# Sequence edits to a minibinder against a bacterial phosphatase

The target was a bacterial phosphatase, possibly a single domain of it.

Target sequence: MIEIYENLFIGNQYDFENNIRNRFDWATVHACKEPYHRILLGYKSRGAPKNHPEYFFAERGNRLYLNLIDTEDPKYIPEVIINKALEFITSKIINHKTLVHCNQGESRSPVIGLLYLASIGYFDKVTFNEAENKYKSLYKFYNPKNGIRTFAINNWYKYIKMGE

Starting 73-residue binder: NEDPDPLQSSLQKKLAAAPPGSDEHATVEQALALMEKVKRGEATDADKRRAIEGLDRLDEDLASIFDDFLQDQ

This is the structural model for those sequences.
Amino acid sequence: MIEIYENLFIGNQYDFENNIRNRFDWATVHACKEPYHRILLGYKSRGAPKNHPEYFFAERGNRLYLNLIDTEDPKYIPEVIINKALEFITSKIINHKTLVHCNQGESRSPVIGLLYLASIGYFDKVTFNEAENKYKSLYKFYNPKNGIRTFAINNWYKYIKMGE
Amino acid sequence: NEDPDPLQSSLQKKLAAAPPGSDEHATVEQALALMEKVKRGEATDADKRRAIEGLDRLDEDLASIFDDFLQDQ
Repeated sequence: MIEIYENLFIGNQYDFENNIRNRFDWATVHACKEPYHRILLGYKSRGAPKNHPEYFFAERGNRLYLNLIDTEDPKYIPEVIINKALEFITSKIINHKTLVHCNQGESRSPVIGLLYLASIGYFDKVTFNEAENKYKSLYKFYNPKNGIRTFAINNWYKYIKMGE
Repeated sequence: NEDPDPLQSSLQKKLAAAPPGSDEHATVEQALALMEKVKRGEATDADKRRAIEGLDRLDEDLASIFDDFLQDQ
């Protein structure tokens, strides 16, 4: 896992399982539906039950469980999920080291980290491409799929505006 | 008609990329055919399980999207 900003770490499922699983003084964003959201809600189907009140996400103390998949189509990246992740990081990072991880640590979690940095003004007033190029120096495993990358492009103006 | 269904479009792209005669091609073709059966109310639970299992071996996230589609019907 890599500390991309003070108290903010980005990584993969292995980083969580080997280092953070038993650390209750850390906050964690499970930026992946499999296996964490599935196990927490107890559904056996591949998709979560749409009528469940925690369909989009569930929060349990210092852990946030996202129904977030790694897809080629940005329509399957709900804005409410990403916004909840950024709000959770903001609320936890003051008092807790915070890991945002997905399965591979290449797509979902790195893009959430990128959008968080945008939202706090880390990149100043730059384009998505300029910020993305800088971010690759912070997080060398950055390799997003088209779904979440296009989501970030389409919504860049919102997150960069938050950081002004 | 309407704007293309994102799931149908994703499956059609995978079908076009899959080698003819491959297991991938057959799985995606079966899933597309099942979407039409489901819309007509003709799909069995066994058909649905078979399609999900096939898609899951191919792309776990696509299988999740397909299951969400089945829930909406």

Structures and binding outcomes alike were computed, not measured, and any of them could be wrong.

## 1. P6T, E60V and D68E

Following P6T, E60V and D68E, the complex with the target was predicted to be much more stable than with the parent sequence, meaning the best design so far. All three edits were carried forward. On binder helix 1, P6 had packed against target D73, K75 and Y76; T6 kept K75 and Y76. On helix 4, E60 had packed against R46 and formed a salt bridge with it, whereas V60 made only marginal contact with E34. D68 had packed on K50 and hydrogen-bonded to Y55. E68 kept both contacts and added packing on G47 and Y55, though Q71 lost its hydrogen bonds to the backbone of A48 and K50. The longer acid at 68 may have helped by reaching more of the target, but the edits were not separated.

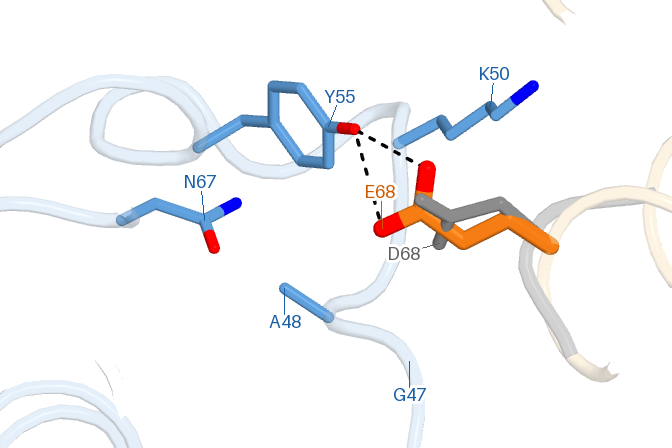
Close-up of D68E, with the old side chain in gray, the new one in orange and target residues including G47, K50 and Y55 in blue. Only one of the repeated predictions is pictured each time, with dashes for its possible hydrogen bonds; some don't hold up in repeat predictions, and the text doesn't count them.

## 2. T6H and F69W

Checked in silico, T6H plus F69W looked like a binder upgrade over the parent sequence, and both edits were kept. T6 had packed on K75 and Y76; H6 packed on D73 and K75 instead. Position 69, on helix 4, had no steady target contact before or after. Elsewhere, binder I52 gained packing on R46. These contacts show an exchange at position 6 rather than a clear reason for the predicted gain.

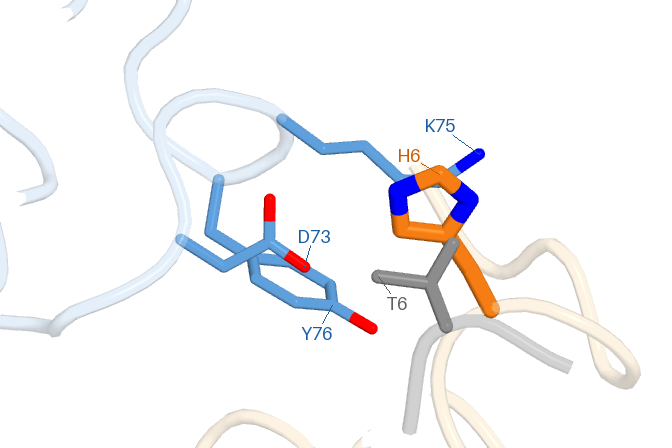
Close-up of T6H beside target residues D73, K75 and Y76.

## 3. S64T and E68A

For the S64T and E68A variant, we'd expect binding to be far weaker than the parent sequence's, so neither edit was adopted. On helix 4, S64 had hydrogen-bonded to K33 and to the backbone of R46. E68 had packed on G47, K50 and Y55 and hydrogen-bonded to Y55. The variant's predicted placement was too uncertain to read new contacts from. Alanine has neither the charge nor the hydrogen-bonding group of glutamate, which may account for part of the drop; the share due to S64T is unknown.

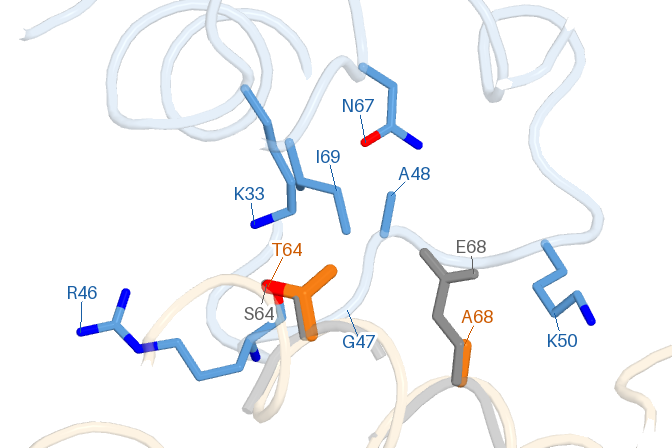
Close-up of E68A and S64T, laid onto the earlier design's pose, near target residues K33, R46, K50 and others.

## 4. E2R and S64R

Following E2R and S64R, the complex with the target was predicted to be much less stable than the parent sequence's, and the edits were dropped. E2, in the loop at the start of the binder, had no steady target contact. S64 again had its hydrogen bonds to K33 and the R46 backbone to lose. No dependable pose emerged for the variant. An arginine at 64 would bring positive charge towards K33 and R46, both also positive, so repulsion is a plausible cause, though E2R was not tested apart.

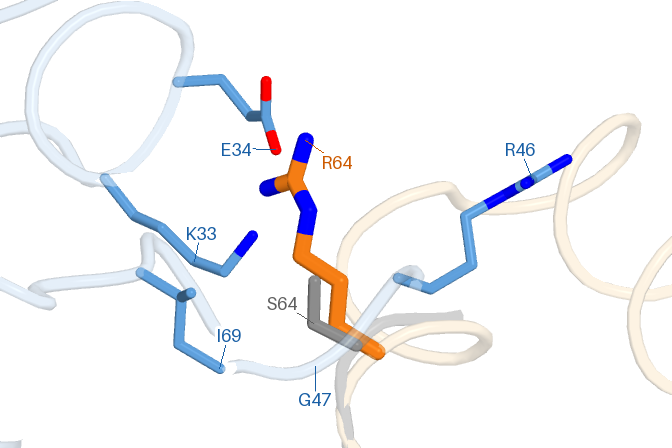
Close-up of S64R with target residues K33, E34, R46, G47 and I69.

## 5. D61Y, I65F and D67L

Checked in silico, D61Y, I65F and D67L together looked like a severe binder downgrade, and the parent sequence stood. All three positions lie on helix 4. D61 had packed on I69 and D70 and hydrogen-bonded to the D70 backbone; I65 had packed on I69 and Y76; D67 had packed on R46 and G47 and hydrogen-bonded to the G47 backbone. The variant's new contacts could not be modelled with confidence. Leucine cannot form the side-chain hydrogen bond that D67 made, a likely but unisolated part of the loss.

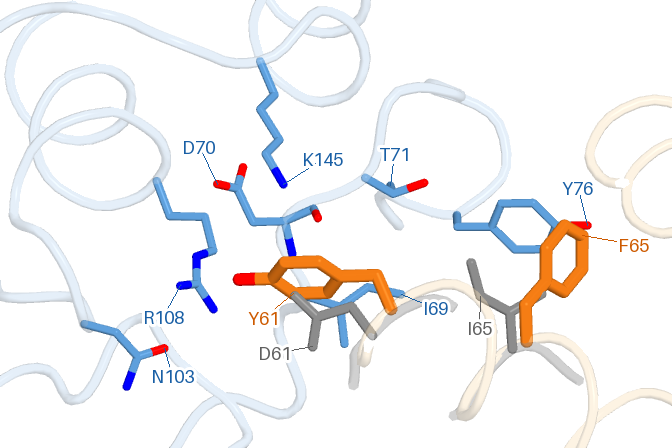
Close-up of D61Y and I65F, laid onto the earlier design's pose, near target residues I69, D70, Y76, R108 and others.

## 6. E2S and Q8I

For the E2S and Q8I variant, we'd expect binding to be stronger than the parent sequence's, and both edits were carried forward. E2 had no steady contact, and S2 only grazed K50. Position 8, on helix 1, touched nothing on the target in either form. The modelled gains lay elsewhere: a hydrogen bond from the L7 backbone to Y76, packing of I65 on T71, and a hydrogen bond from D67 to the R46 backbone. Those additions may underlie the improvement, but the contacts do not show how the edits produced them.

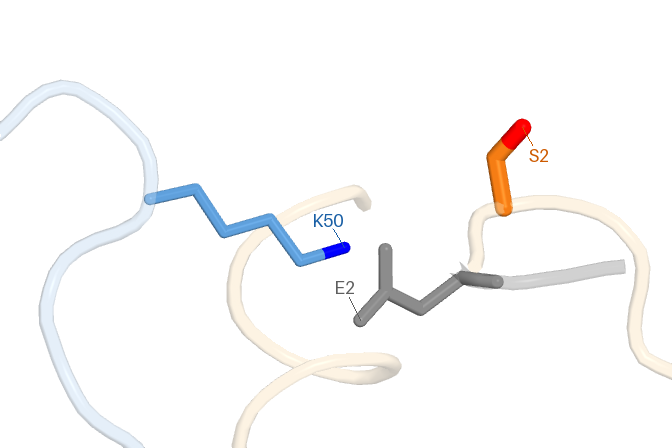
Close-up of E2S and target residue K50.

## 7. G54V and L58V

Following G54V and L58V, the complex with the target was predicted to be more stable, and the edits joined the parent sequence. Both positions are on helix 3, and neither had a steady target contact before or after. At the other end of the interface, the N1 backbone gained a hydrogen bond to K75, while D3 gained a salt bridge with K75 and a hydrogen bond to Y76. In exchange, H6 lost a hydrogen bond to D73 and its packing on K75, and L7 lost its backbone hydrogen bond to Y76. The pairing of acidic D3 with basic K75 may have contributed.

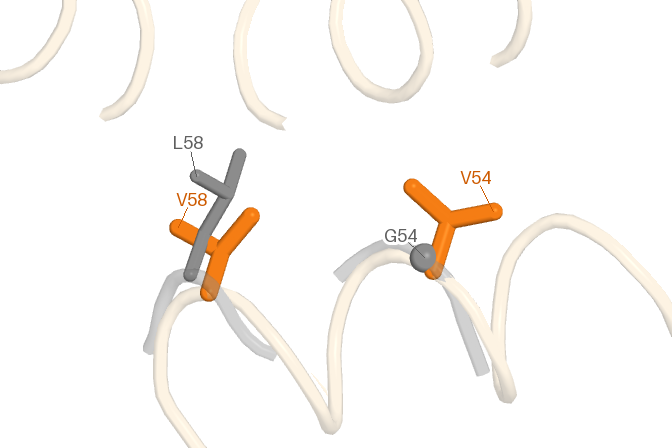
Close-up of G54V and L58V, with no target residue close enough to be drawn.

## 8. D47E and I52V

Checked in silico, D47E with I52V looked like a wash, so the parent sequence was left unchanged. On helix 3, D47 had no steady target contact, and neither did E47. I52 had packed on R46, and V52 did the same. Both edits preserved the character of the side chain, acidic at 47 and nonpolar at 52, which fits the small predicted effect.

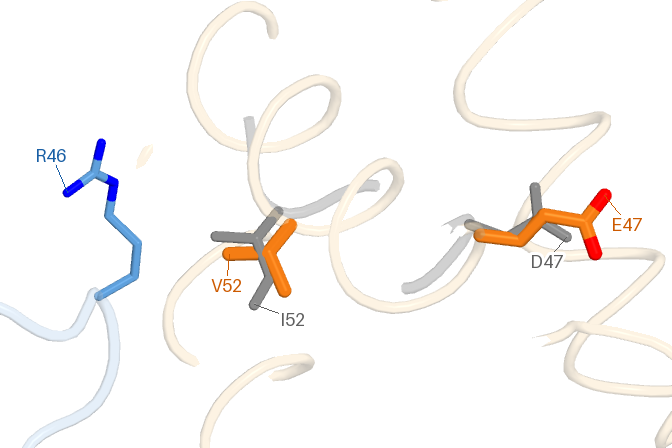
Close-up of I52V and D47E with target residue R46.

## 9. H6T and K37R

For the H6T and K37R variant, we'd expect binding to be on par with the parent sequence's; the edits were not adopted. H6 had packed on E72, D73 and Y76. T6 kept D73 and Y76, lost E72 and gained a hydrogen bond to K75. On helix 2, position 37 remained positively charged and away from the target. The new hydrogen bond may have offset the contact lost at 6.

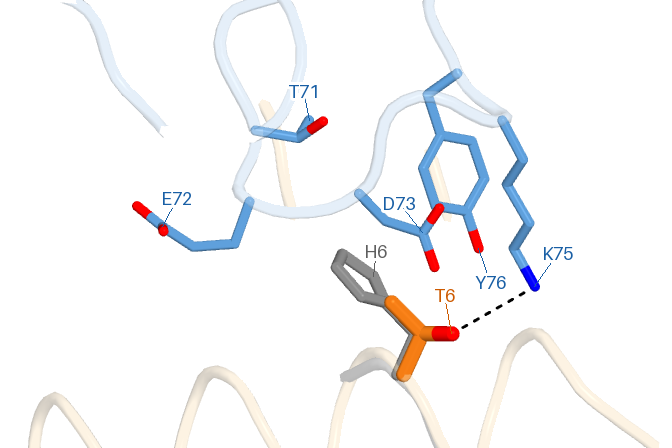
Close-up of H6T with target residues E72, D73, K75, Y76 and T71.

## 10. H6V, D61M and I65V

Following H6V, D61M and I65V, the complex with the target was predicted to be much less stable, and the parent sequence was retained. V6 kept D73 and Y76 but lost E72. D61 had packed on I69, hydrogen-bonded to the D70 backbone and formed a salt bridge with R108; M61 only packed, on I69 and D70. V65 kept Y76 but lost I69. Elsewhere, D59 lost a salt bridge with K145, and D67 exchanged packing on R46 for a hydrogen bond to its backbone. Uncharged methionine cannot replace the salt bridge to R108, a probable contributor among several changes.

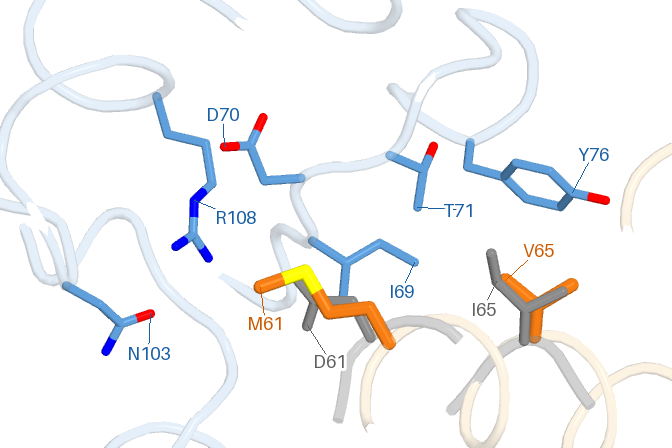
Close-up of D61M and I65V near target residues I69, D70, Y76, R108 and others.

## 11. I52Q, D61Y and I65L

Checked in silico, I52Q, D61Y and I65L looked like a severe binder downgrade, and none was kept. The parent had I52 packed on R46, D61 bound to the D70 backbone and R108 while packing on I69, and I65 packed on I69 and Y76. The variant gave no trustworthy pose. Tyrosine lacks the negative charge that D61 offered R108, which may explain some of the loss, but the edits came together.

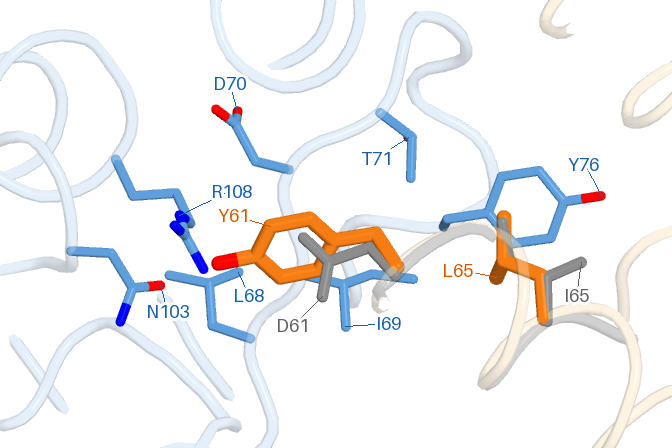
Close-up of D61Y and I65L, laid onto the earlier design's pose, near target residues I69, D70, Y76, R108 and others.

## 12. D61I and A63W

For the D61I and A63W variant, we'd expect binding to be far weaker than the parent sequence's, and it was set aside. D61 had the same contacts with I69, the D70 backbone and R108, while A63, also on helix 4, packed on R46. The replacement contacts could not be placed reliably. Isoleucine removes the charge at 61, and tryptophan is much bulkier than alanine at 63; either could have hurt.

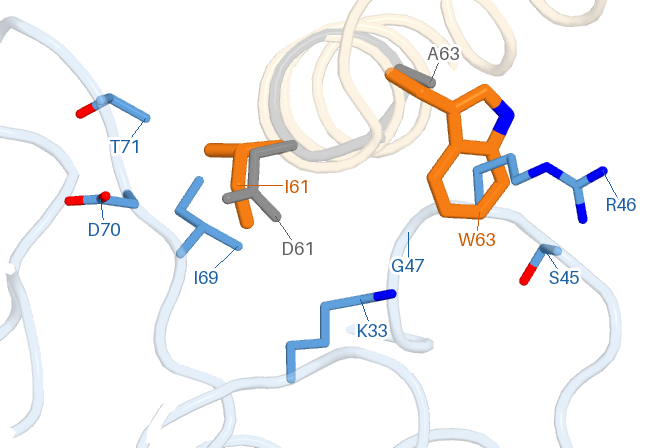
Close-up of D61I and A63W, laid onto the earlier design's pose, near target residues R46, G47, I69, D70 and others.

## 13. H6Y, D67Y and E68D

Following H6Y, D67Y and E68D, the complex with the target was predicted to be less stable, so the parent sequence remained in place. Y6 kept D73 and Y76 and hydrogen-bonded to the E72 backbone. D67 had packed on R46 and G47 and hydrogen-bonded to the G47 backbone; Y67 packed on S45 and G47 and hydrogen-bonded to S45. D68 kept K50 packing and the Y55 hydrogen bond, and its backbone hydrogen-bonded to K50, but it lost packing on G47 and Y55 and the bond to the A48 backbone. Salt bridges from D59 to K145 and D61 to R108 also disappeared. Fewer charge pairings may explain the drop.

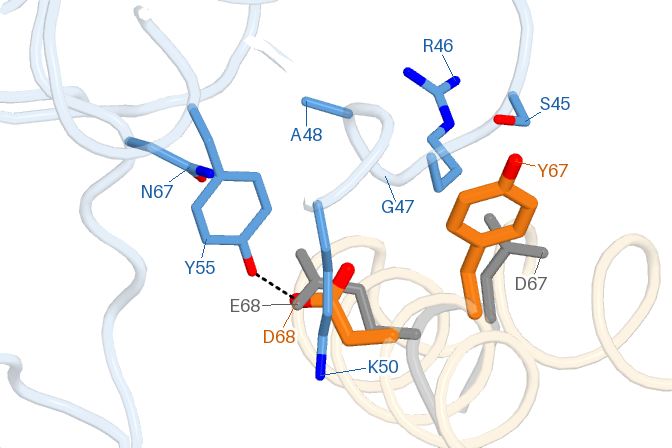
Close-up of E68D and D67Y near target residues S45, G47, K50, Y55 and others.

## 14. H6I, S10T and A26R

Checked in silico, H6I, S10T and A26R looked like a binder upgrade, and all three entered the parent sequence. I6 retained packing on D73 and Y76 while losing E72. Position 10 on helix 1 and position 26 on helix 2 had no steady target contact in either form. The listed contacts therefore do not explain the predicted gain.

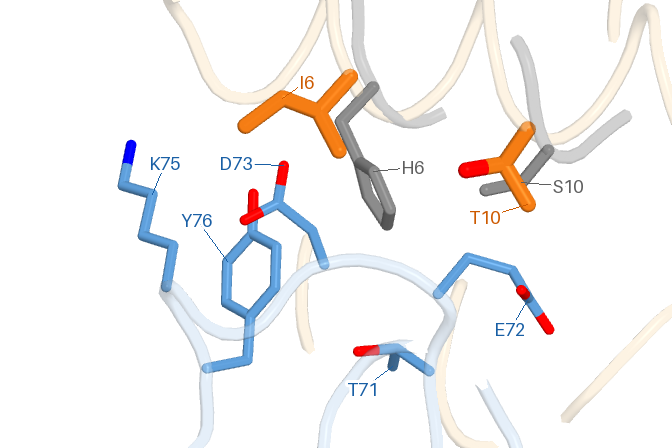
Close-up of H6I and S10T near target residues E72, D73, K75, Y76 and T71.

## 15. I6H and E68D

For the I6H and E68D variant, we'd expect binding to be weaker than the parent sequence's, and neither edit was retained. H6 packed on D73 and Y76, just as I6 had. D68 kept K50 packing and the Y55 hydrogen bond and gained a backbone hydrogen bond to K50, but lost packing on G47 and Y55 and the hydrogen bond to the A48 backbone. New contacts from D67 to the R46 backbone and from Q71 to K50 did not compensate in the prediction. Aspartate's shorter side chain is a reasonable suspect.

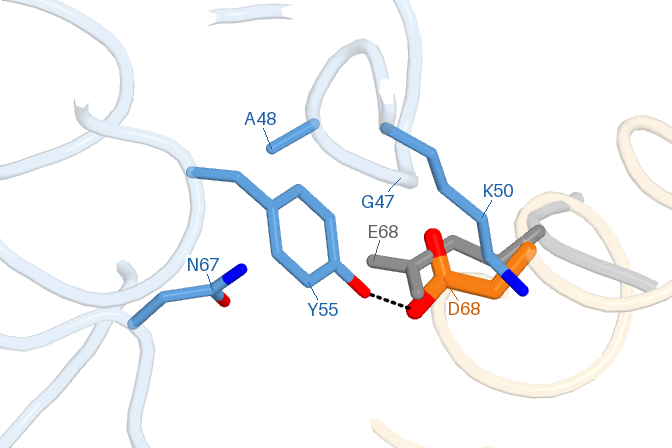
Close-up of E68D near target residues G47, A48, K50, Y55 and N67.

## 16. A63T, I65F and E68V

Following A63T, I65F and E68V, the complex with the target was predicted to be much less stable, and the edits were rejected. A63 had packed on R46; I65 on I69, T71 and Y76; and E68 on G47, K50 and Y55, with hydrogen bonds to Y55 and the A48 backbone. No confident arrangement replaced them. Valine can make neither of E68's side-chain hydrogen bonds, a likely part of the loss, though not one that was isolated.

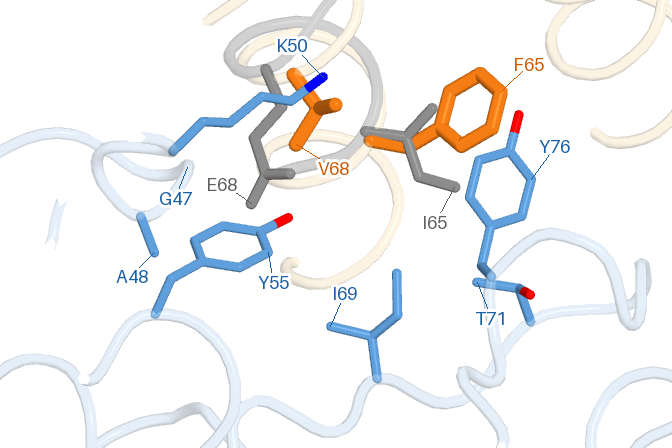
Close-up of E68V and I65F, laid onto the earlier design's pose, near target residues G47, K50, Y55, I69, Y76 and others.

The overall best was the design from step 14, predicted to bind far more strongly than the starting design.

Best sequence: NSDPDILISTLQKKLAAAPPGSDEHRTVEQALALMEKVKRGEATDADKRRAIEVLDRVDVDLASIFDEWLQDQ

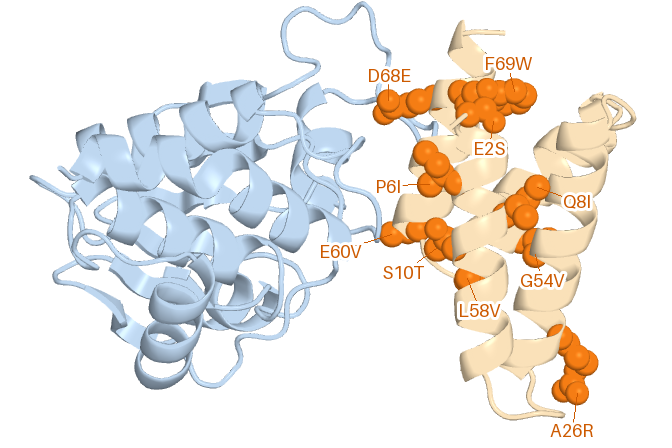
The whole final complex, with the target in pale blue, the binder in pale orange and the side chains that differ from the start as orange spheres.

## What this target wants from a binder

The predictions favor a helix 4 that presents acids to the target's basic and backbone groups, with small or nonpolar side chains between them. At 61, aspartate suited I69, the D70 backbone and R108; every set replacing it with Y, M or I was predicted to be far weaker. At 68, glutamate was favored: sets with aspartate fell behind, and those with alanine or valine fell much further. D67 also appears worth keeping, as both sets that changed it lost ground.

Isoleucine is the safest choice at 65, where F, V and L all appeared in much weaker sets. Serine at 64 and alanine at 63 are best left small, and positive charge at 64, near K33 and R46, is best avoided. These lessons remain tentative because the edits were always tested in combination.

Position 6 was more forgiving: T, H and I all appeared in improved designs, with isoleucine in the best. At 52, a nonpolar residue packing on R46 is a sensible choice, since valine performed like isoleucine. D3 facing K75, D56 facing R46 and D72 facing K50 are matched charges worth preserving, although none was tested by mutation.